# Substitutions in a nanobody designed against a RelE/ParE family toxin

The target was a type II toxin-antitoxin system RelE/ParE family toxin from a Flavobacteriales bacterium.

Target sequence: MTLEVSTSARQRLLGIWKRIRDGSSVERAEKVEERLLLRANELLAEPLKGPPEPHLAELNEGHRFLLLGRYKIIYRIIGEVIHITDFFDTKQHPSRMRG

Starting nanobody, numbered sequentially along the chain: QVQLVESGGGLVQAGGSLRLSCAASGFTISTYFAYWYRQAPGKEREWVAAIGPSGSTTRYADSVKGRFTISRDNAKNTVYLQMNSLKPEDTAVYYCNVNRLRVLYPPVDYWGQGTQVTVSA

This is the structural model for those sequences.
């Protein structure tokens, strides 16, 4: 199993990083980024750990999620690759979630 | 020349301890995420532990939680795996991996050659 973070998911994570930097500090932003990425790395040992994501169920593409605080890490498995598709802020409307 | 070199493997009896080291050369690991993986004969490589660039955030596979500790010393450009309460099922080649998944940097991925750990009953 390998883990890939999509371009879309990286852009979302950068947005989170910038918001925290601007509202707090670079040090805080880097810590949150680090925690999110390491949380996602748990999937390398347990790819099916996250439950199915209800807000993306109609896509029928097998999306799952992990929680870290207010954030969801959205992913799907294709072959031997875990694709992270979003770092979703649960304070946003679910229609903004990316699959 | 970019290199990761694992060391500290060997033969140990069940219940014993080993400390693995992963020394980086040709680059500075302080901005990299670091990982340990292992591969037993006839099995797929599996993730064991991860540590963030700062060293403050760690994650472990359930099979090693409470027994293994990942750490890093960025001044020595080195990542460690302390393995306690070793079991025969921990027998594998252990690989060090570093990558730069930080959103401000292009992704980079480097692997070591591996070090053998053998745990006898």
């Amino acid at each position: 199993m390998t883990l890939e973070v999509s371009t879309s998911a990286r852009q979302r994570l950068l947005g989170i990083w910038k918001r925290i930097r601007d509202g707090s500090s670079v040090e805080r932003a880097e810590k949150v980024e680090e925690r999110l990425l390491l949380r996602a790395n748990e999937l390398l040992a347990e790819p099916l750990k996250g439950p199915p994501e209800p807000h993306l169920a109609e896509l029928n593409e097998g999306h799952r999620f992990l929680l870290l605080g207010r954030y969801k890490i959205i992913y799907r498995i294709i072959g031997e690759v875990i694709h992270i598709t979003d770092f979703f802020d649960t304070k946003q409307h679910p229609s903004r979630m990316r699959g | 020349q970019v290199q990761l070199v694992e060391s500290g493997g060997g033969l140990v009896q069940a219940g014993g301890s080993l400390r693995l080291s992963c020394a980086a050369s040709g680059f500075t690991i302080s901005t990299y995420f670091a990982y340990w993986y292992r591969q037993a004969p006839g099995k797929e490589r599996e993730w064991v532990a991860a540590i963030g660039p700062s060293g403050s955030t760690t994650r472990y596979a359930d099979s090693v939680k409470g027994r293994f500790t990942i750490s890093r010393d960025n001044a020595k450009n080195t990542v460690y795996l302390q393995m306690n309460s070793l079991k025969p099922e921990d027998t594998a080649v252990y690989y060090c991996n570093v990558n730069r998944l930080r959103v401000l940097y292009p992704p980079v991925d480097y692997w070591g050659q591996g070090t053998q750990v053998t745990v006898s009953a």

All structures and binding effects below are model predictions, and experiments might show something different.

## 1. S54G

S54G, in CDR2, left predicted binding essentially unchanged. The serine had made side-chain and backbone hydrogen bonds with target E34, whereas glycine only grazed that residue. Those bonds may have been dispensable, or offset by new packing between binder L101 and target L37. The starting design remained the current lead.

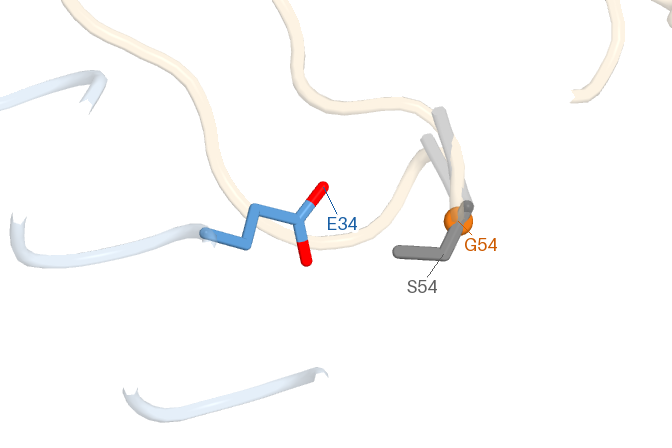
S54G beside target E34, with the old side chain in gray, the new one in orange and target residues in blue. Here and below, any dashes link polar atoms that lie close in one sampled model; some don't hold up in repeat predictions, and the text doesn't count them.

## 2. L101I

With L101I in CDR3, the modelled interface neither improved nor deteriorated. Leucine's backbone hydrogen bond to target R10 disappeared, and isoleucine lightly touched target V5, R10 and L37. A hydrophobic side chain of the same size apparently served equally well, but it was not kept.

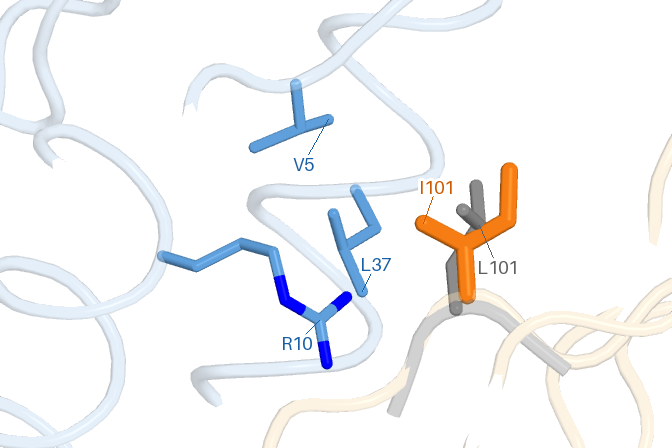
L101I with target V5, R10 and L37.

## 3. S56Y

The CDR2 substitution S56Y was level with the current lead by the score. Serine had only brushed target K31 and E34, so there was little to lose. The model could not place the tyrosine variant reliably, leaving the ring's role unknown, and the lead stayed as it was.

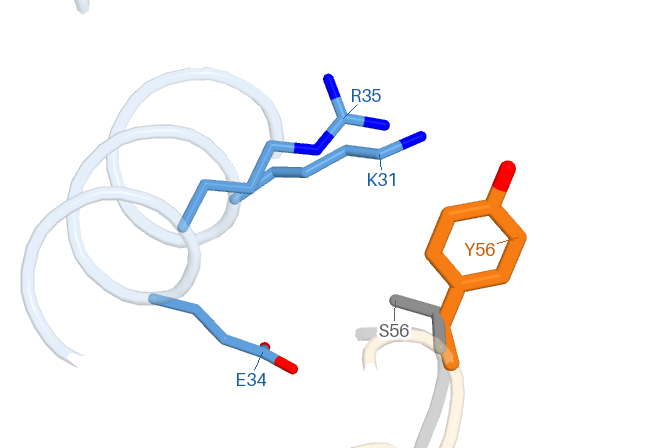
S56Y near target K31, E34 and R35.

## 4. F33K and I51V

Together, F33K in CDR1 and I51V in CDR2 were predicted to weaken binding, and both were dropped. F33 had rested against target E34, L37 and L38, while I51 scarcely reached L38. The variant's binding arrangement was uncertain. Putting a charge where an aromatic ring had covered helical leucines was a plausible cause, although neither substitution was tested alone.

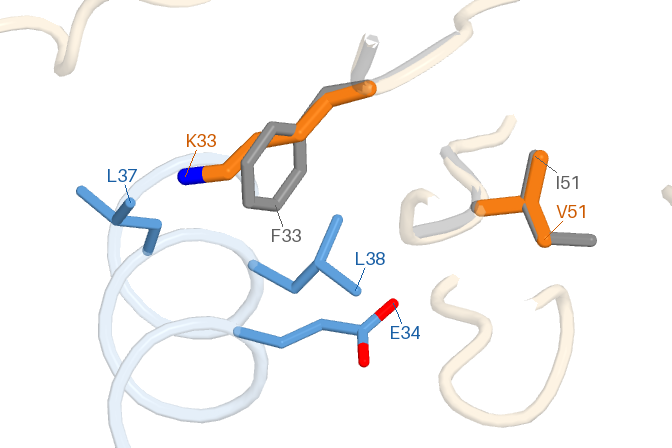
F33K and I51V, laid onto the earlier design's pose, with target E34, L37 and L38.

## 5. L104D and P107L

Predicted binding was weaker with the CDR3 pair L104D and P107L, so neither was retained. L104 had lain against target W17, and P107 had skimmed target R10. No dependable pose emerged. Aspartate is a poor partner for a tryptophan ring, but removing proline could also have loosened the loop.

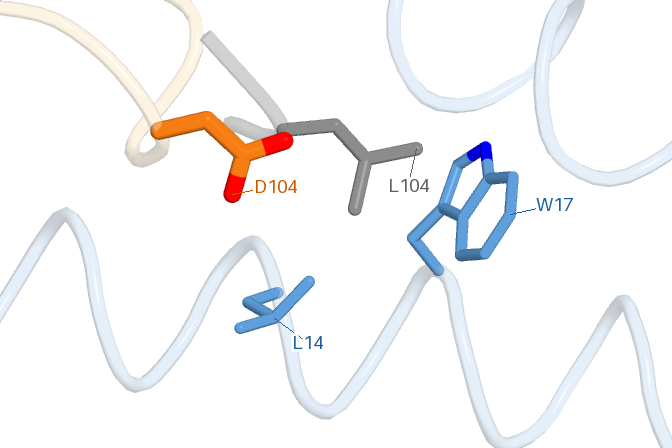
L104D with target L14 and W17.

## 6. L101Q and V103K

The variant carrying L101Q and V103K in CDR3 was inferior by the score and was set aside. Binder V103 had nestled against target L13 and L14 and made a backbone hydrogen bond with target E33, while L101 had made one with target R10. The new pose was uncertain. Polar side chains probably suited this partly hydrophobic surface poorly, though the cost could not be assigned to either.

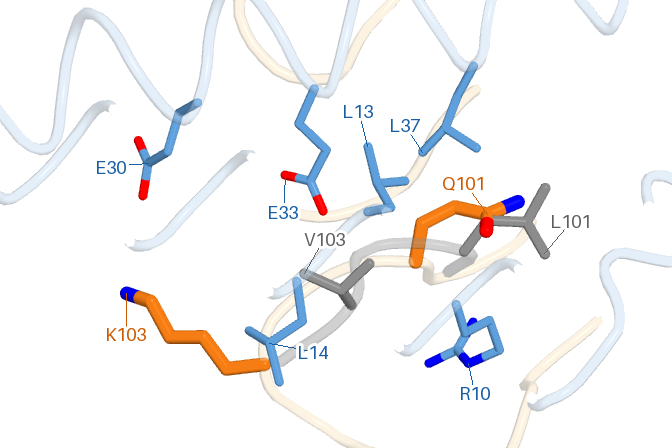
V103K and L101Q, laid onto the earlier design's pose, with target R10, L13, L14, E30, E33 and L37.

## 7. S54R and S56G

Combining S54R and S56G in CDR2 made no appreciable difference to predicted binding. Arginine lost serine's hydrogen bonds to target E34 and formed no salt bridge in their place, while G56 gave up faint contacts with target K31 and E34. A nearby opposite charge did not guarantee an ion pair. The starting design stayed in the lead.

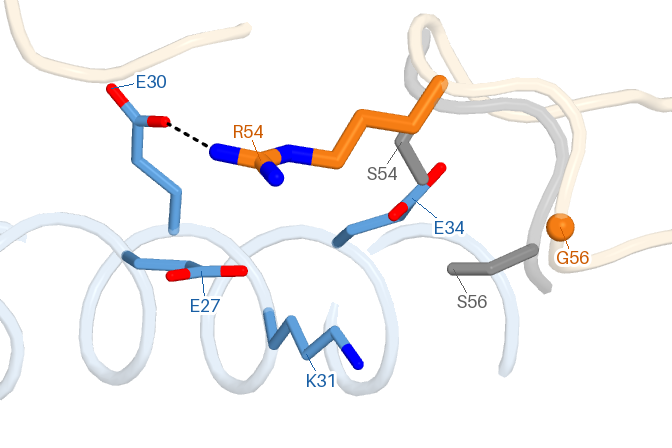
S54R and S56G near target E27, E30, K31 and E34.

## 8. P53H and S54T

The modelled interaction held steady with P53H and S54T in CDR2. Histidine kept proline's packing against target E34 and added a backbone hydrogen bond, while threonine preserved serine's bonds to the same glutamate. Elsewhere, binder L101 lost its hydrogen bond to target R10. Gain and loss may have cancelled, and the pair was not adopted.

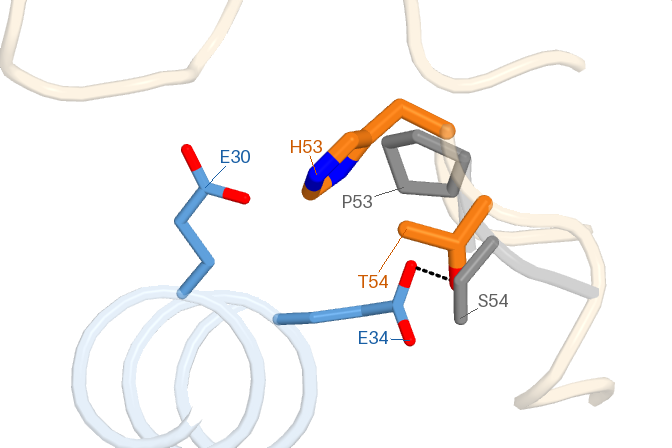
P53H and S54T with target E30 and E34.

## 9. D109R

D109R, in CDR3, was predicted to strengthen binding greatly. Aspartate had made no lasting contact with the target. Arginine reached its N-terminal strand, forming a salt bridge with E4 and a hydrogen bond to the backbone of L3. The longer, positive side chain probably suited a site that offered both a carboxylate and an accessible backbone.

Binder L101 also gained packing against target L37, and V103 against target R10, suggesting a better-seated loop. This variant became the current lead.

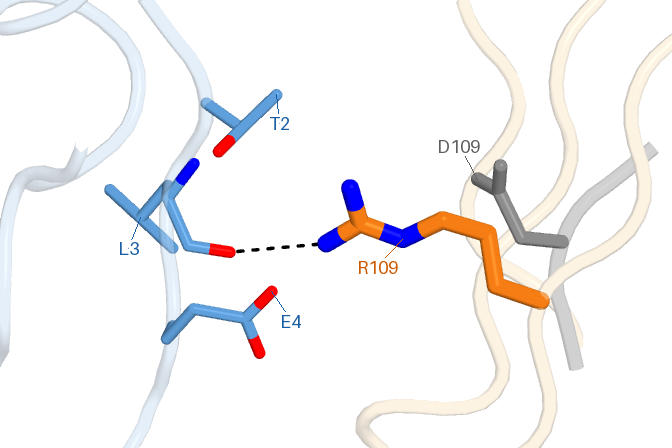
D109R with target T2, L3 and E4.

## 10. T57R

The modelled interface improved with T57R in CDR2. Threonine had contacted target L38; arginine kept that contact and also lay along target R35. The added packing from its long side chain may have outweighed both the proximity of like charges and the loss of binder V103's packing against target R10. T57R joined D109R in the current lead.

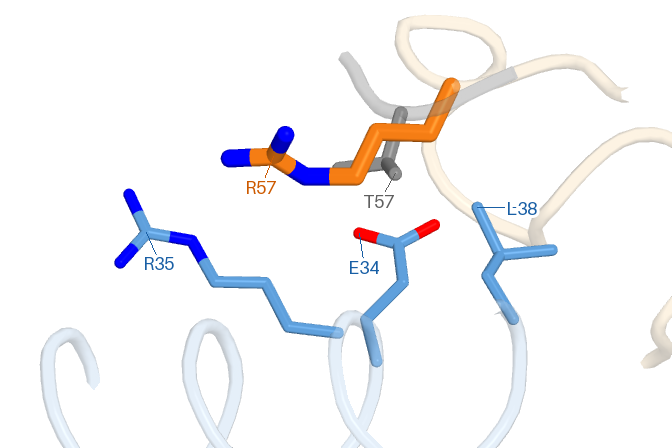
T57R with target E34, R35 and L38.

## 11. S54Y and P107F

Predicted binding was much weaker with S54Y in CDR2 and P107F in CDR3, and the pair was discarded. Tyrosine exchanged serine's hydrogen bonds to target E34 for packing against E30 and E34. Proline had by now been resting against target R10, whereas phenylalanine only grazed L3, E4 and R10.

Hydrogen bonds from binder Y37 to the target M1 backbone and from binder L101 to target R10 also vanished. Since losing S54's bonds had been tolerated before, added bulk or an altered CDR3 shape seemed likelier causes, but neither was isolated.

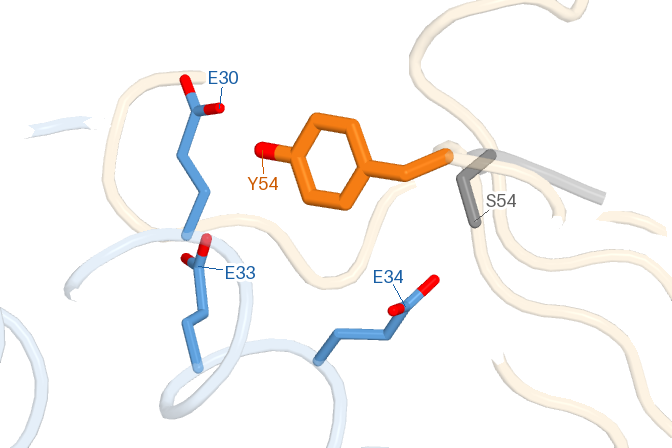
S54Y with target E30, E33 and E34.

## 12. Y35V

Y35V, in CDR1, made the modelled interaction weaker and was not kept. Tyrosine had hydrogen-bonded to target N41 and packed against N41 and L44. Valine hardly reached N41, and the bond from binder Y37 to the target M1 backbone was lost too. Valine was probably too short to fill the space against this helix.

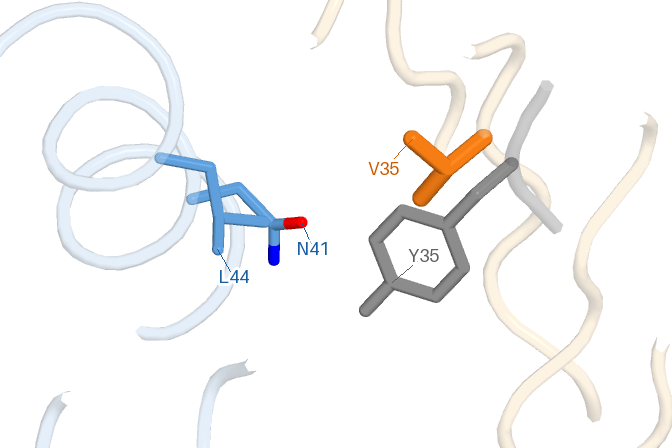
Y35V with target N41 and L44.

## 13. V103W and R109W

The CDR3 variant with V103W and R109W was far inferior by the score, leaving the lead unchanged. V103 had fitted against target L13, L14 and W17, with a backbone hydrogen bond to E33, and R109 had engaged target L3 and E4. The model found no convincing pose. Tryptophan could not reproduce R109's salt bridge and may have crowded valine's site, so either could have been responsible.

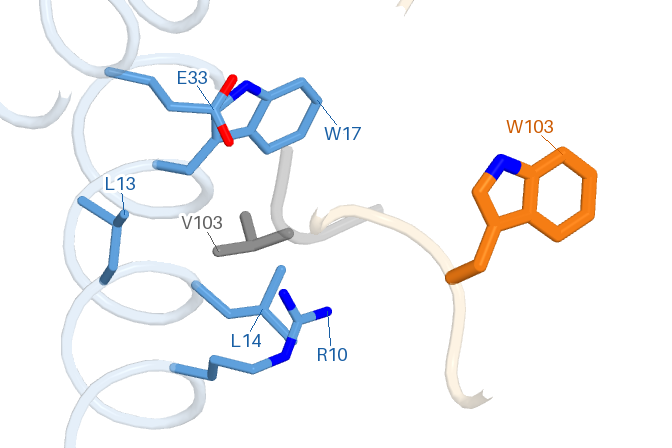
V103W, laid onto the earlier design's pose, with target R10, L13, L14, W17 and E33.

## 14. L101A

The modelled interface deteriorated with L101A in CDR3, which was dropped. Leucine had packed against target L37 and made a backbone hydrogen bond with target R10; alanine merely brushed E33 and L37. Isoleucine had lost the same bond without penalty in an earlier background, so reduced hydrophobic bulk was the likelier explanation.

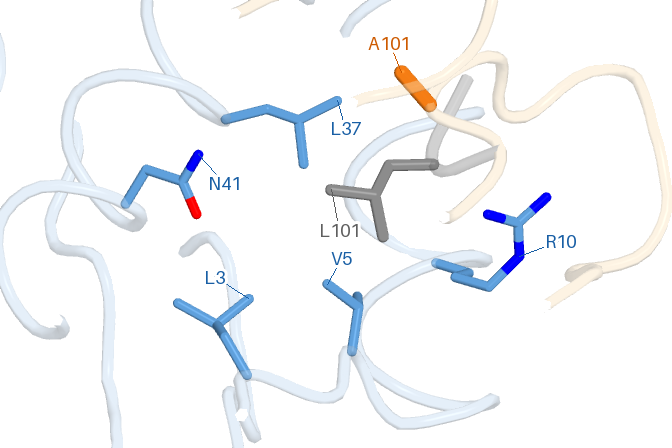
L101A with target L3, V5, R10, L37 and N41.

## 15. Y35M

Y35M, in CDR1, produced no clear change in predicted binding. Like valine, methionine lost the hydrogen bond to target N41, and binder Y37 lost its bond to target M1. However, methionine still lightly touched both N41 and L44, and binder R57 gained a salt bridge with target E34. Greater reach or that new bridge may have compensated. The current lead kept Y35.

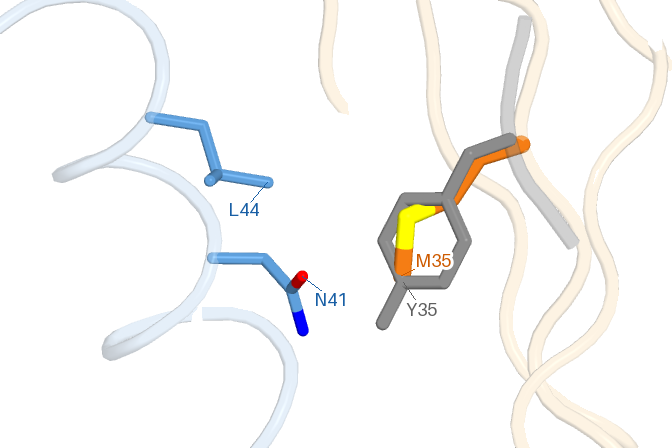
Y35M with target N41 and L44.

## 16. V103L and Y105K

Pairing V103L with Y105K in CDR3 was predicted to weaken binding sharply, and neither was carried forward. V103 had sat against target L13, L14 and W17, while the backbones of V103 and Y105 had bonded to target E33 and R10, respectively. The variant could not be positioned with confidence. Leucine may have been too large, or lysine may have been repelled by R10.

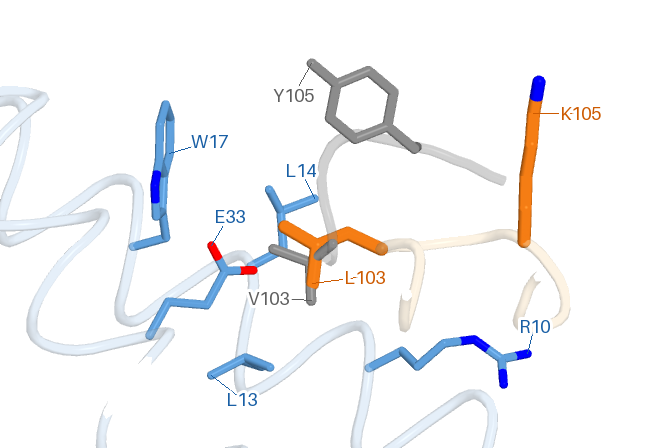
V103L and Y105K with target R10, L13, L14, W17 and E33.

## 17. A50G and P53T

With A50G and P53T in CDR2, the modelled interaction got stronger. Position 50 had no persistent target contact before or after. At position 53, proline's packing against target E34 gave way to backbone and side-chain hydrogen bonds. Threonine offers a backbone NH and a hydroxyl, both absent from proline and both suited to a carboxylate. That may explain the gain, although glycine could have helped by relaxing the loop. Both entered the current lead.

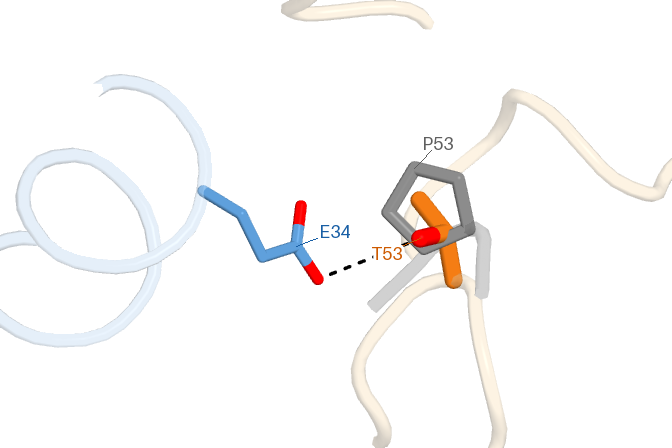
P53T with target E34.

## The resulting design

The best design overall carried A50G, P53T, T57R and D109R. Its predicted binding was much stronger than that of the starting nanobody, and its interface was modelled with confidence.

Final sequence: QVQLVESGGGLVQAGGSLRLSCAASGFTISTYFAYWYRQAPGKEREWVAGIGTSGSRTRYADSVKGRFTISRDNAKNTVYLQMNSLKPEDTAVYYCNVNRLRVLYPPVRYWGQGTQVTVSA

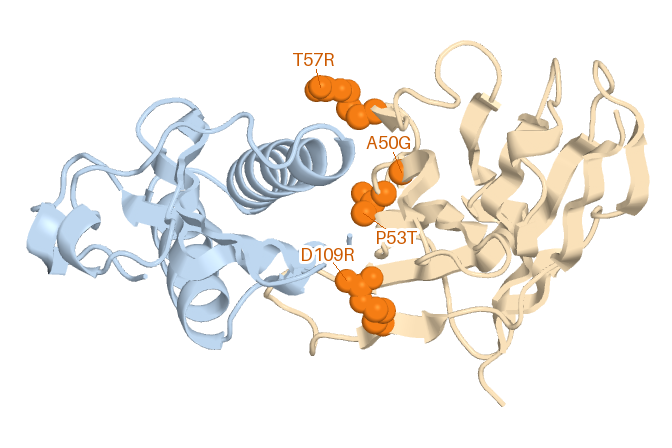
The whole final complex, with the target in pale blue, the binder in pale orange and side chains that differ from the start as orange spheres.

## What this target wants from a binder

The predictions favored hydrophobic cover for the target's helices. Binder F33 and L101 met target L37, while F33 and R57 met L38. Binder Y35 reached target N41 and L44, and W47 covered L44 and A45. In CDR3, compact V103 fitted target L13 and L14, L104 met W17, and P107 rested against R10, which also bonded to the backbone at binder positions 103 and 105.

The target's glutamates were matched by positive or hydrogen-bonding side chains. Arginine at binder position 109, paired with target E4, gave the clearest single gain. Binder R102 bridged to target E30 and E33, R59 bridged to E42, and T53, introduced with G50, bonded to E34. Binder Y37 also held the target's N-terminus.

The predictions disfavored small side chains at binder positions 35 and 101, although methionine and isoleucine, respectively, were tolerated. Positions 54 and 56 accepted several substitutions without benefit. On the less certain evidence of paired substitutions, the predictions also argued against charges at positions 33 and 103 to 105, larger residues at 103 and 107, and replacing R109.